# Reading an antibody interface on an AlpA family regulator

The surface this antibody covers runs from the end of one helix, through a loop and a short strand, and onto a second helix. It is rich in acidic side chains, with prolines, aromatic rings and arginines among them. The target is a transcriptional regulator of the AlpA family, and the binder is an antibody Fv. All structures and binding outcomes here are computed, and none is measured.

Target sequence: MPRHLYGAGEIAARLGVSRQRARQIIDRPDFPEPYDRLGMGAVWLKRDVESWIAEHRPHLGEPDEE

Starting Fv: VH: EVQLVESGGGLVQPGGSLRLSCAASGYTFSLSASHWVRQAPGKGLEWIGGISLYKGTTIFSPKFKGRFTISADTSKNTAYLQMNSLRAEDTAVYYCARSYTFIFLDYWGQGTLVTVSS VL: DIQMTQSPSSLSASVGDRVTITCRASSSVGSYLAHWYQQKPGKAPKLLIYSTSNLESGVPSRFSGSRSGTDFTLTISSLQPEDFATYYCQQYDPSTMVLTFGQGTKVEIK

The two are predicted to dock like this:
């Protein structure tokens, strides 16, 4: 996965939740739109997911430096 | 290259209606949100609302709910702003903008002028 | 709803000056972040900073953002000729998904 993109699995890991719970979160009306759709599924910009976390889940803090 | 091109602006009488279009290119329109923001002459920015094409939801600023509606046609890569019962205070440049987050607006069109005068 | 008040409403500055613009939210509940846009005369706004302190791609490093309580600050460390513009802060309410802009700060040539 490119350093600036998240897939569903990366989102689940970042949120510290199961894949099932991550799917519920991804399906929320407020969760970011995917940047694109690849053969393996939807992908999101890391910027967009981290911005959503900052607004909706501030207790998770910022991601590791890259 | 990403482009957003607004059209449909012009002169309209009070009480009239107008539909603005925002033609999008250079990104996957159906996987994004489209927003409308207006700016009266010499004034600041006012967010009108946005439509999530991926989620199929629309959120409006409380100020504009009722007279304005937002829609999109993914087959034409175009978002629309329908404005009804127009008043002089609706005179503004109307911008469309893209968002993937609904949190901030990362690309903006050049705007289209709507003038409401008797 | 969240209201944003920018100060000053306008300022005059010279090339090379350090410029600071402040945006105050009416409530700290549910919003601890601000986003900043630059608008040059006759042009569309451009995203400058997102989530208080993150520079959008292509934005010069002389721009920075910070927060103290409900006050958000945009700083231009050394003003350049192309930085004369109007700057807007914006917040997002995560409970309603509503966006709100500040009234703007015009930065003019002294």
């Amino acid at each position: 996965m490119p350093r600036h993109l998240y897939g569903a699995g990366e989102i689940a890991a970042r949120l510290g939740v199961s894949r099932q719970r991550a799917r519920q979160i991804i399906d929320r009306p407020d969760f970011p739109e995917p940047y694109d759709r690849l053969g393996m599924g939807a992908v999101w910009l890391k910027r967009d997911v981290e911005s959503w976390i900052a607004e909706h889940r501030p207790h998770l803090g910022e991601p590791d430096e890259e | 290259e990403v482009q957003l091109v607004e059209s449909g602006g012009g002169l309209v009488q009070p009480g009239g209606s107008l539909r603005l279009s925002c033609a999008a290119s250079g990104y996957t329109f159906s996987l994004s949100a489209s927003h409308w923001v207006r700016q009266a002459p010499g004034k600041g920015l006012e967010w009108i609302g946005g439509i999530s094409l991926y989620k199929g939801t629309t959120i409006f600023s409380p100020k504009f709910k009722g007279r304005f509606t937002i829609s999109a046609d993914t087959s034409k890569n175009t978002a629309y702003l329908q404005m009804n019962s127009l008043r002089a205070e609706d005179t503004a440049v109307y911008y469309c903008a893209r968002s993937y987050t609904f949190i901030f607006l990362d690309y903006w069109g050049q705007g289209t002028l709507v003038t409401v005068s008797s | 709803d969240i209201q944003m008040t920018q100060s000053p409403s306008s300022l005059s500055a010279s090339v090379g000056d350090r410029v600071t613009i402040t945006c105050r939210a009416s409530s700290s509940v549910g919003s601890y972040l601000a986003h900043w846009y630059q608008q040059k005369p006759g042009k569309a706004p451009k995203l400058l900073i997102y989530s208080t302190s993150n520079l959008e791609s292509g934005v010069p490093s002389r721009f920075s953002g910070s927060r103290s309580g409900t006050d958000f600050t945009l700083t231009i460390s050394s003003l350049q000729p192309e930085d004369f513009a109007t700057y807007y802060c914006q917040q997002y309410d995560p409970s309603t998904m509503v966006l709100t802009f500040g009234q703007g700060t015009k930065v003019e040539i002294k």

Residues are numbered sequentially along each chain, not by an antibody numbering scheme. Binder residues are labelled heavy or light. Each design adds one mutation to the baseline, the best design up to that point, and is compared with it.

## 1. Light Y92F

The light Y92F variant is predicted to be a far worse binder than the baseline, which remains the starting Fv. In CDR-L3, light Y92 rests against target E55 and H56 and hydrogen bonds to H56. Phenylalanine keeps the ring but lacks the hydroxyl, which suggests that this polar group matters. The variant has no reliable modelled pose, however, so its contacts cannot confirm that.

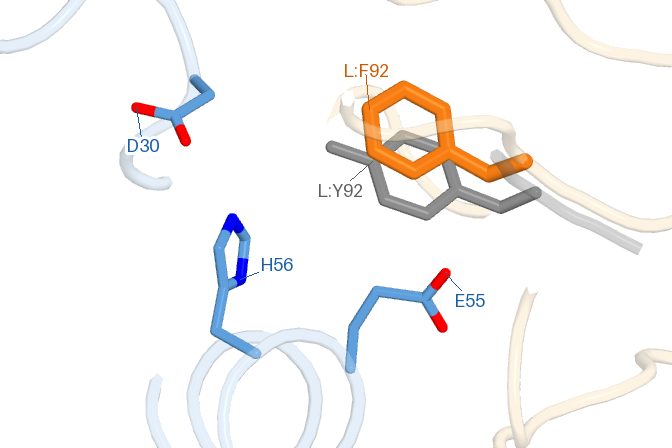
Light Y92F with target D30, E55 and H56, showing the old side chain in gray, the new one in orange and target residues in blue. Here and below, any dashes link polar atoms that lie close in one sampled model; the text counts only contacts that most of the models share.

## 2. Heavy Y100I

For heavy Y100I, predicted binding is much lower, and the tyrosine stays. Heavy Y100, in CDR-H3, forms a backbone-to-backbone hydrogen bond with target E33 and lies against E33 and Y35. Isoleucine replaces a flat ring with a shorter, branched group that may fit this strand edge poorly. Again the complex is too uncertain to read.

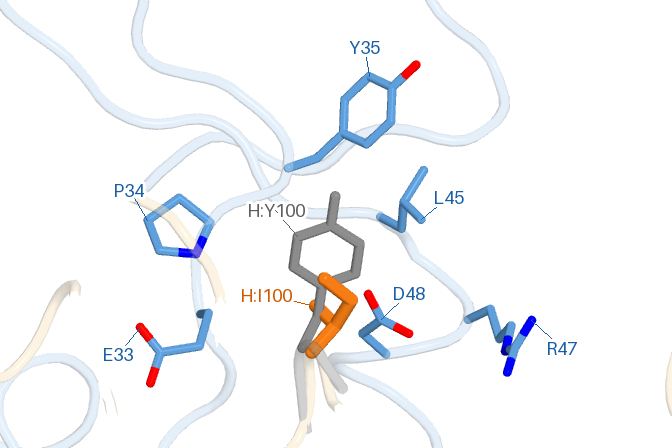
Heavy Y100I with target E33, P34, Y35 and nearby residues.

## 3. Heavy K55Q

Heavy K55Q makes predicted binding far weaker and is dropped. From CDR-H2, heavy K55 hydrogen bonds to the backbone of target I26 and R28, where the first helix ends. Exposed carbonyls at a helix end are a natural home for a positive charge. Glutamine is shorter and neutral, a plausible cause of the loss, though no dependable pose emerges to check it.

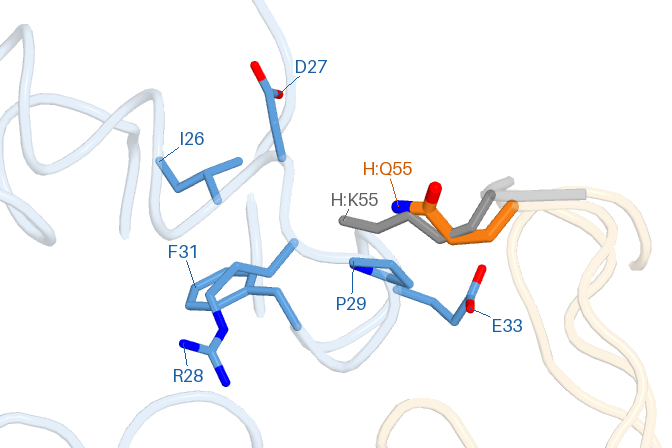
Heavy K55Q with target I26, R28, P29 and their neighbours.

## 4. Light P94M

The light P94M variant is modelled as a worse binder, so the baseline is unchanged. Methionine touches target H56 just as this CDR-L3 proline does. Elsewhere, light Y92 loses its hydrogen bond to H56, and heavy I103 loses contact with target S51. The flexible, nonpolar side chain seems to disturb the interface without adding anything in return.

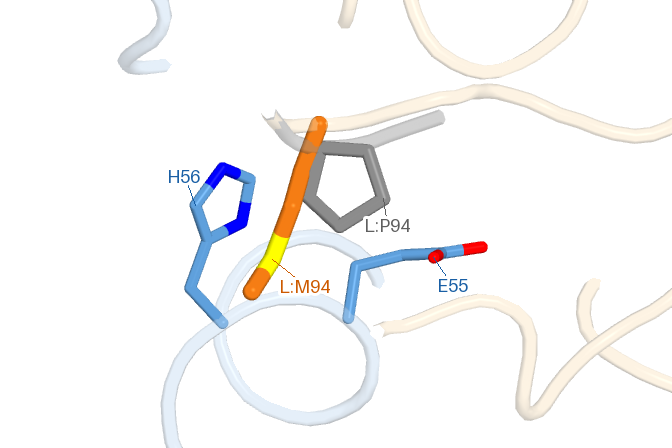
Light P94M with target E55 and H56.

## 5. Heavy A33I

For heavy A33I, predicted binding is higher, and this design becomes the baseline. The CDR-H1 alanine only grazes target E33, whereas isoleucine is large enough to press against it. Heavy Y54 also gains contact with E33, and heavy K55 with P29 and E33.

In exchange, heavy Y100 no longer packs against E33, heavy F104 leaves target S51, and light H35 loses its hydrogen bond to target E55. Better filling around E33 probably outweighs these losses: even a glutamate has a hydrocarbon stem to pack against.

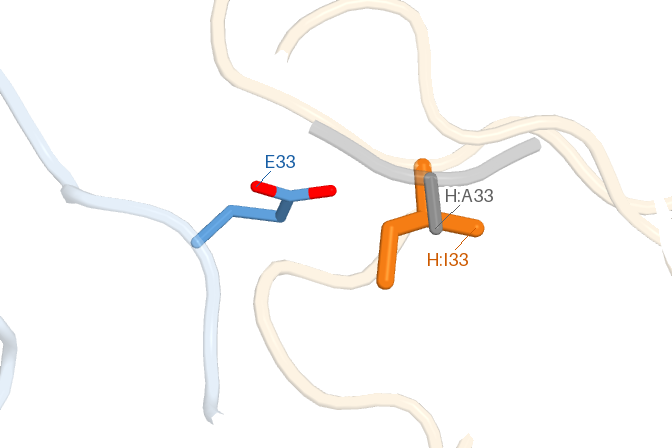
Heavy A33I with target E33.

## 6. Light P94R

Light P94R makes predicted binding stronger, and it joins heavy A33I in the baseline. The proline now lies against both target E55 and H56. Arginine keeps those contacts and adds a salt bridge to E55. Since methionine is also long and flexible but fares worse than proline in the starting Fv, the positive charge is the likelier source of the gain.

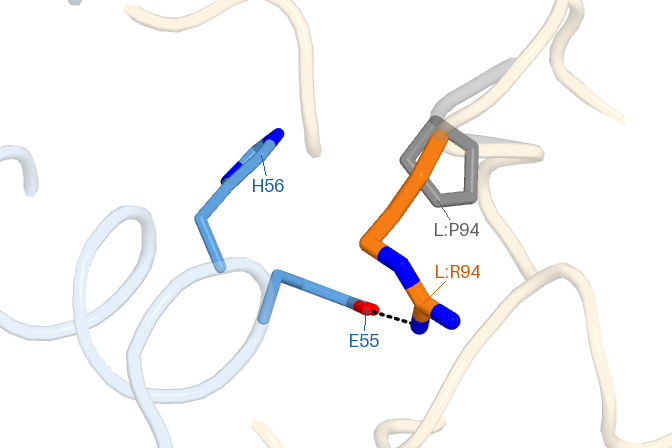
Light P94R with target E55 and H56.

## 7. Light R94Y

The light R94Y variant is predicted to bind far worse than the baseline, so arginine stays. Tyrosine still touches target H56 but gives up both the salt bridge and the packing with E55. Methionine and tyrosine, the unfavorable replacements here, both contact H56 alone, which points to engagement of E55 as the useful feature.

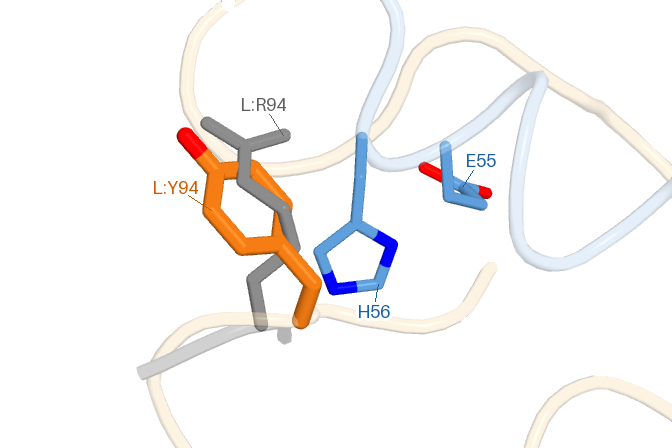
Light R94Y with target E55 and H56.

## 8. Heavy T28S

For heavy T28S, predicted binding is about steady, and the mutation is not kept. This CDR-H1 threonine only brushes target D36, and serine is similarly marginal beside Y35 and D36. Removing a methyl group at the rim of the interface appears to matter little.

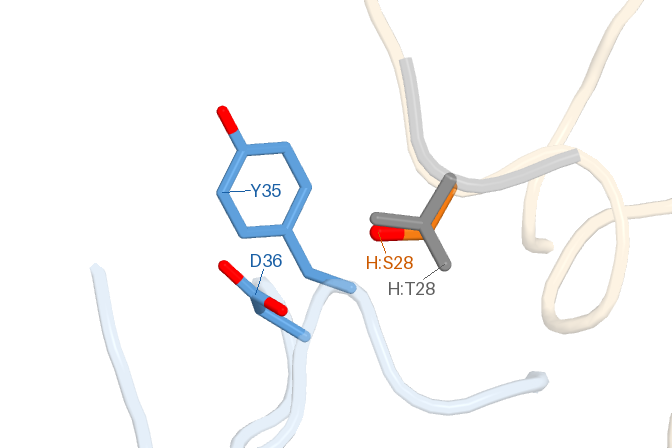
Heavy T28S with target Y35 and D36.

## 9. Light Y32F

Light Y32F makes little difference to predicted binding, and the baseline keeps its tyrosine. Either residue in this CDR-L1 position packs against target E55 and P58 and hydrogen bonds to E55 through its own backbone. None of that requires the hydroxyl. Compare light Y92F: the same substitution can have very different effects at different sites.

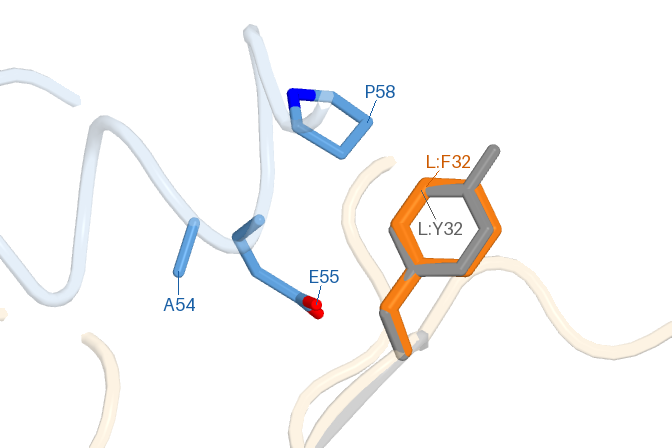
Light Y32F with target A54, E55 and P58.

## 10. Heavy Y100K

The heavy Y100K variant is expected to be a worse binder than the baseline and is set aside. Lysine preserves the backbone bond to target E33 and hydrogen bonds to the backbone of P34, but loses the packing on Y35. Heavy S32 and Y54 gain backbone hydrogen bonds to E33, while heavy K55 loses its contact with E33, and heavy T101 with target D48.

Heavy R98 also ends up close to target R47, bringing like charges together. The new hydrogen bonds apparently cannot pay for the missing ring and this repulsion.

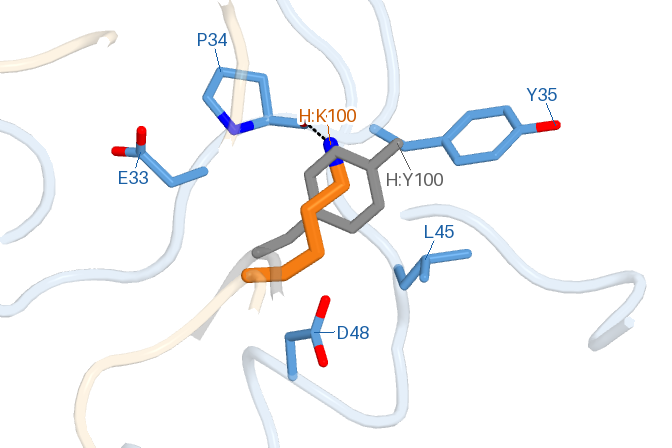
Heavy Y100K with target E33, P34, Y35 and D48.

## 11. Heavy D106V

For heavy D106V, predicted binding is higher, and the mutation enters the baseline alongside heavy A33I and light P94R. The CDR-H3 aspartate packs against target R47 and forms a salt bridge with it, while valine keeps only the packing. Heavy S32 gains a backbone hydrogen bond to target E33, heavy K55 loses contact with E33, and heavy L31 leaves target D36.

These contacts do not clearly explain the gain. Light E56 also pairs with R47 in the starting complex, so the aspartate may be redundant, and valine would avoid the cost of stripping water from a charged group.

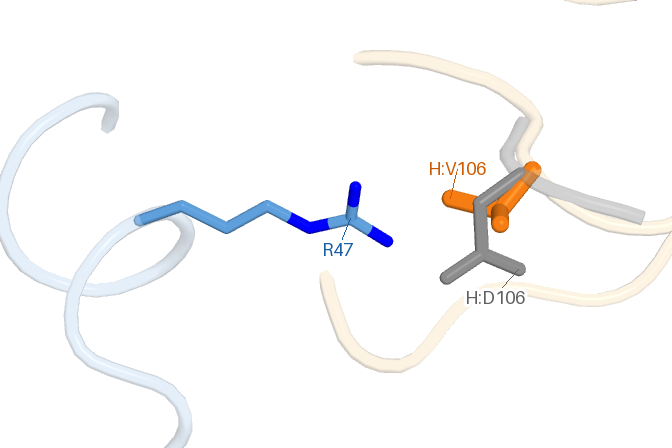
Heavy D106V with target R47.

## 12. Heavy Y100I

Heavy Y100I, now on the updated baseline, makes predicted binding far weaker and is again discarded. This time the pose is readable. Isoleucine keeps the backbone bond to target E33 and the contact with Y35, and also touches L45 and D48, while heavy V106 loses contact with target R47.

Those changes hardly account for so large a drop. With lysine also unfavorable, the simplest inference is that tyrosine's shape suits this spot in a way that merely touching Y35 does not reproduce.

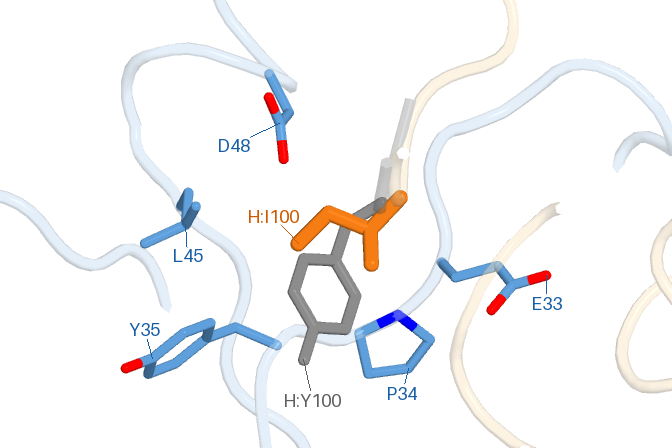
Heavy Y100I with target E33, Y35, L45 and D48.

## 13. Light L33M

The light L33M variant is predicted to bind about as well as the baseline and is not carried forward. In CDR-L1, both side chains lie against target A54 and E55. Heavy F104 regains contact with target S51 and light H35 regains its hydrogen bond to E55, but light R94 loses its salt bridge. These changes may roughly cancel.

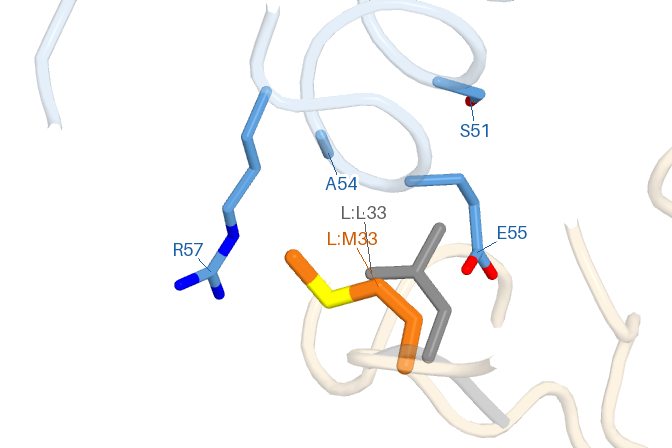
Light L33M with target S51, A54, E55 and R57.

## 14. Light Y50F

For light Y50F, predicted binding is essentially steady, leaving the baseline as it is. This framework residue packs against target R47 with or without its hydroxyl. The ring probably does the work, as aromatic faces sit well against arginine side chains.

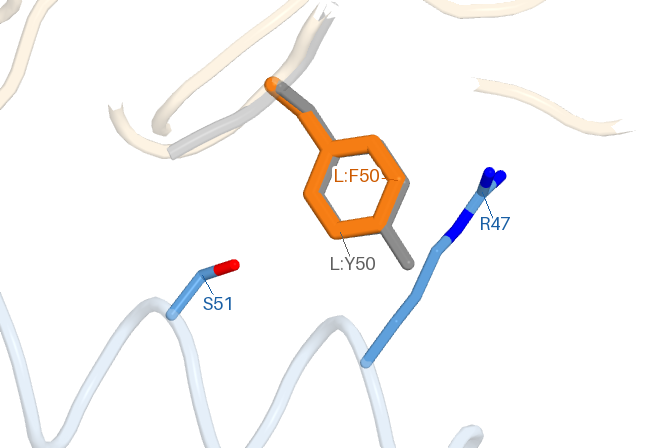
Light Y50F with target R47 and S51.

## 15. Heavy F102W

Heavy F102W leaves predicted binding about the same and is not adopted. Tryptophan keeps this CDR-H3 position's contact with target D30 and adds a hydrogen bond to the backbone of P29. Heavy Y54 gains a hydrogen bond to target R37 and light M97 gains contact with P29, while heavy V106 loses contact with R47. Extra contacts do not necessarily add up to a better design.

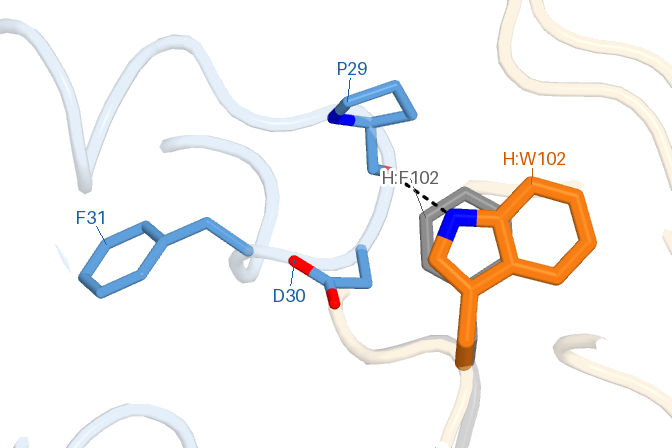
Heavy F102W with target P29, D30 and F31.

## What this target wants from a binder

The best design is design 11, which carries heavy A33I, heavy D106V and light P94R. It is predicted to bind far better than the starting Fv, with a confidently modelled interface.

Final Fv: VH: EVQLVESGGGLVQPGGSLRLSCAASGYTFSLSISHWVRQAPGKGLEWIGGISLYKGTTIFSPKFKGRFTISADTSKNTAYLQMNSLRAEDTAVYYCARSYTFIFLVYWGQGTLVTVSS VL: DIQMTQSPSSLSASVGDRVTITCRASSSVGSYLAHWYQQKPGKAPKLLIYSTSNLESGVPSRFSGSRSGTDFTLTISSLQPEDFATYYCQQYDRSTMVLTFGQGTKVEIK

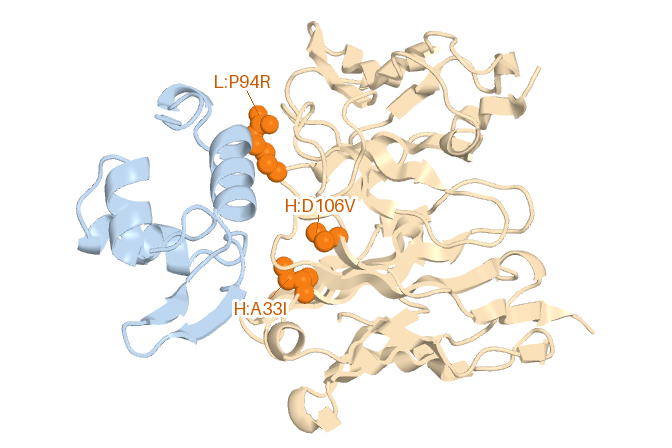
The whole final complex, with the target in pale blue, the binder in pale orange and the side chains that differ from the start as orange spheres.

Around target E33, the predictions favor close packing combined with hydrogen bonds. Heavy I33 and Y54 pack against it, heavy S32 and S52 hydrogen bond to it, and heavy Y100 pairs with its backbone while resting on Y35. Nearby, they favor lysine at heavy 55, reaching the backbone of target I26, R28 and F31.

At target E55 and H56, they favor arginine at light 94 and tyrosine at light 92, although the latter's hydrogen bond to H56 is absent from the final model. At target R47, they favor a small nonpolar side chain at heavy 106, with heavy F104 and light Y50 packing alongside and light E56 supplying the counter-charge. Heavy I103 covers target S51 and W52, but no mutation tests it.

Conservative changes are tolerated at heavy 28 and 102 and at light 32, 33 and 50, with no clear predicted gain. The predictions argue against removing the hydroxyl of light Y92, replacing heavy K55 with glutamine, exchanging heavy Y100 for isoleucine or lysine, and placing methionine or tyrosine at light 94.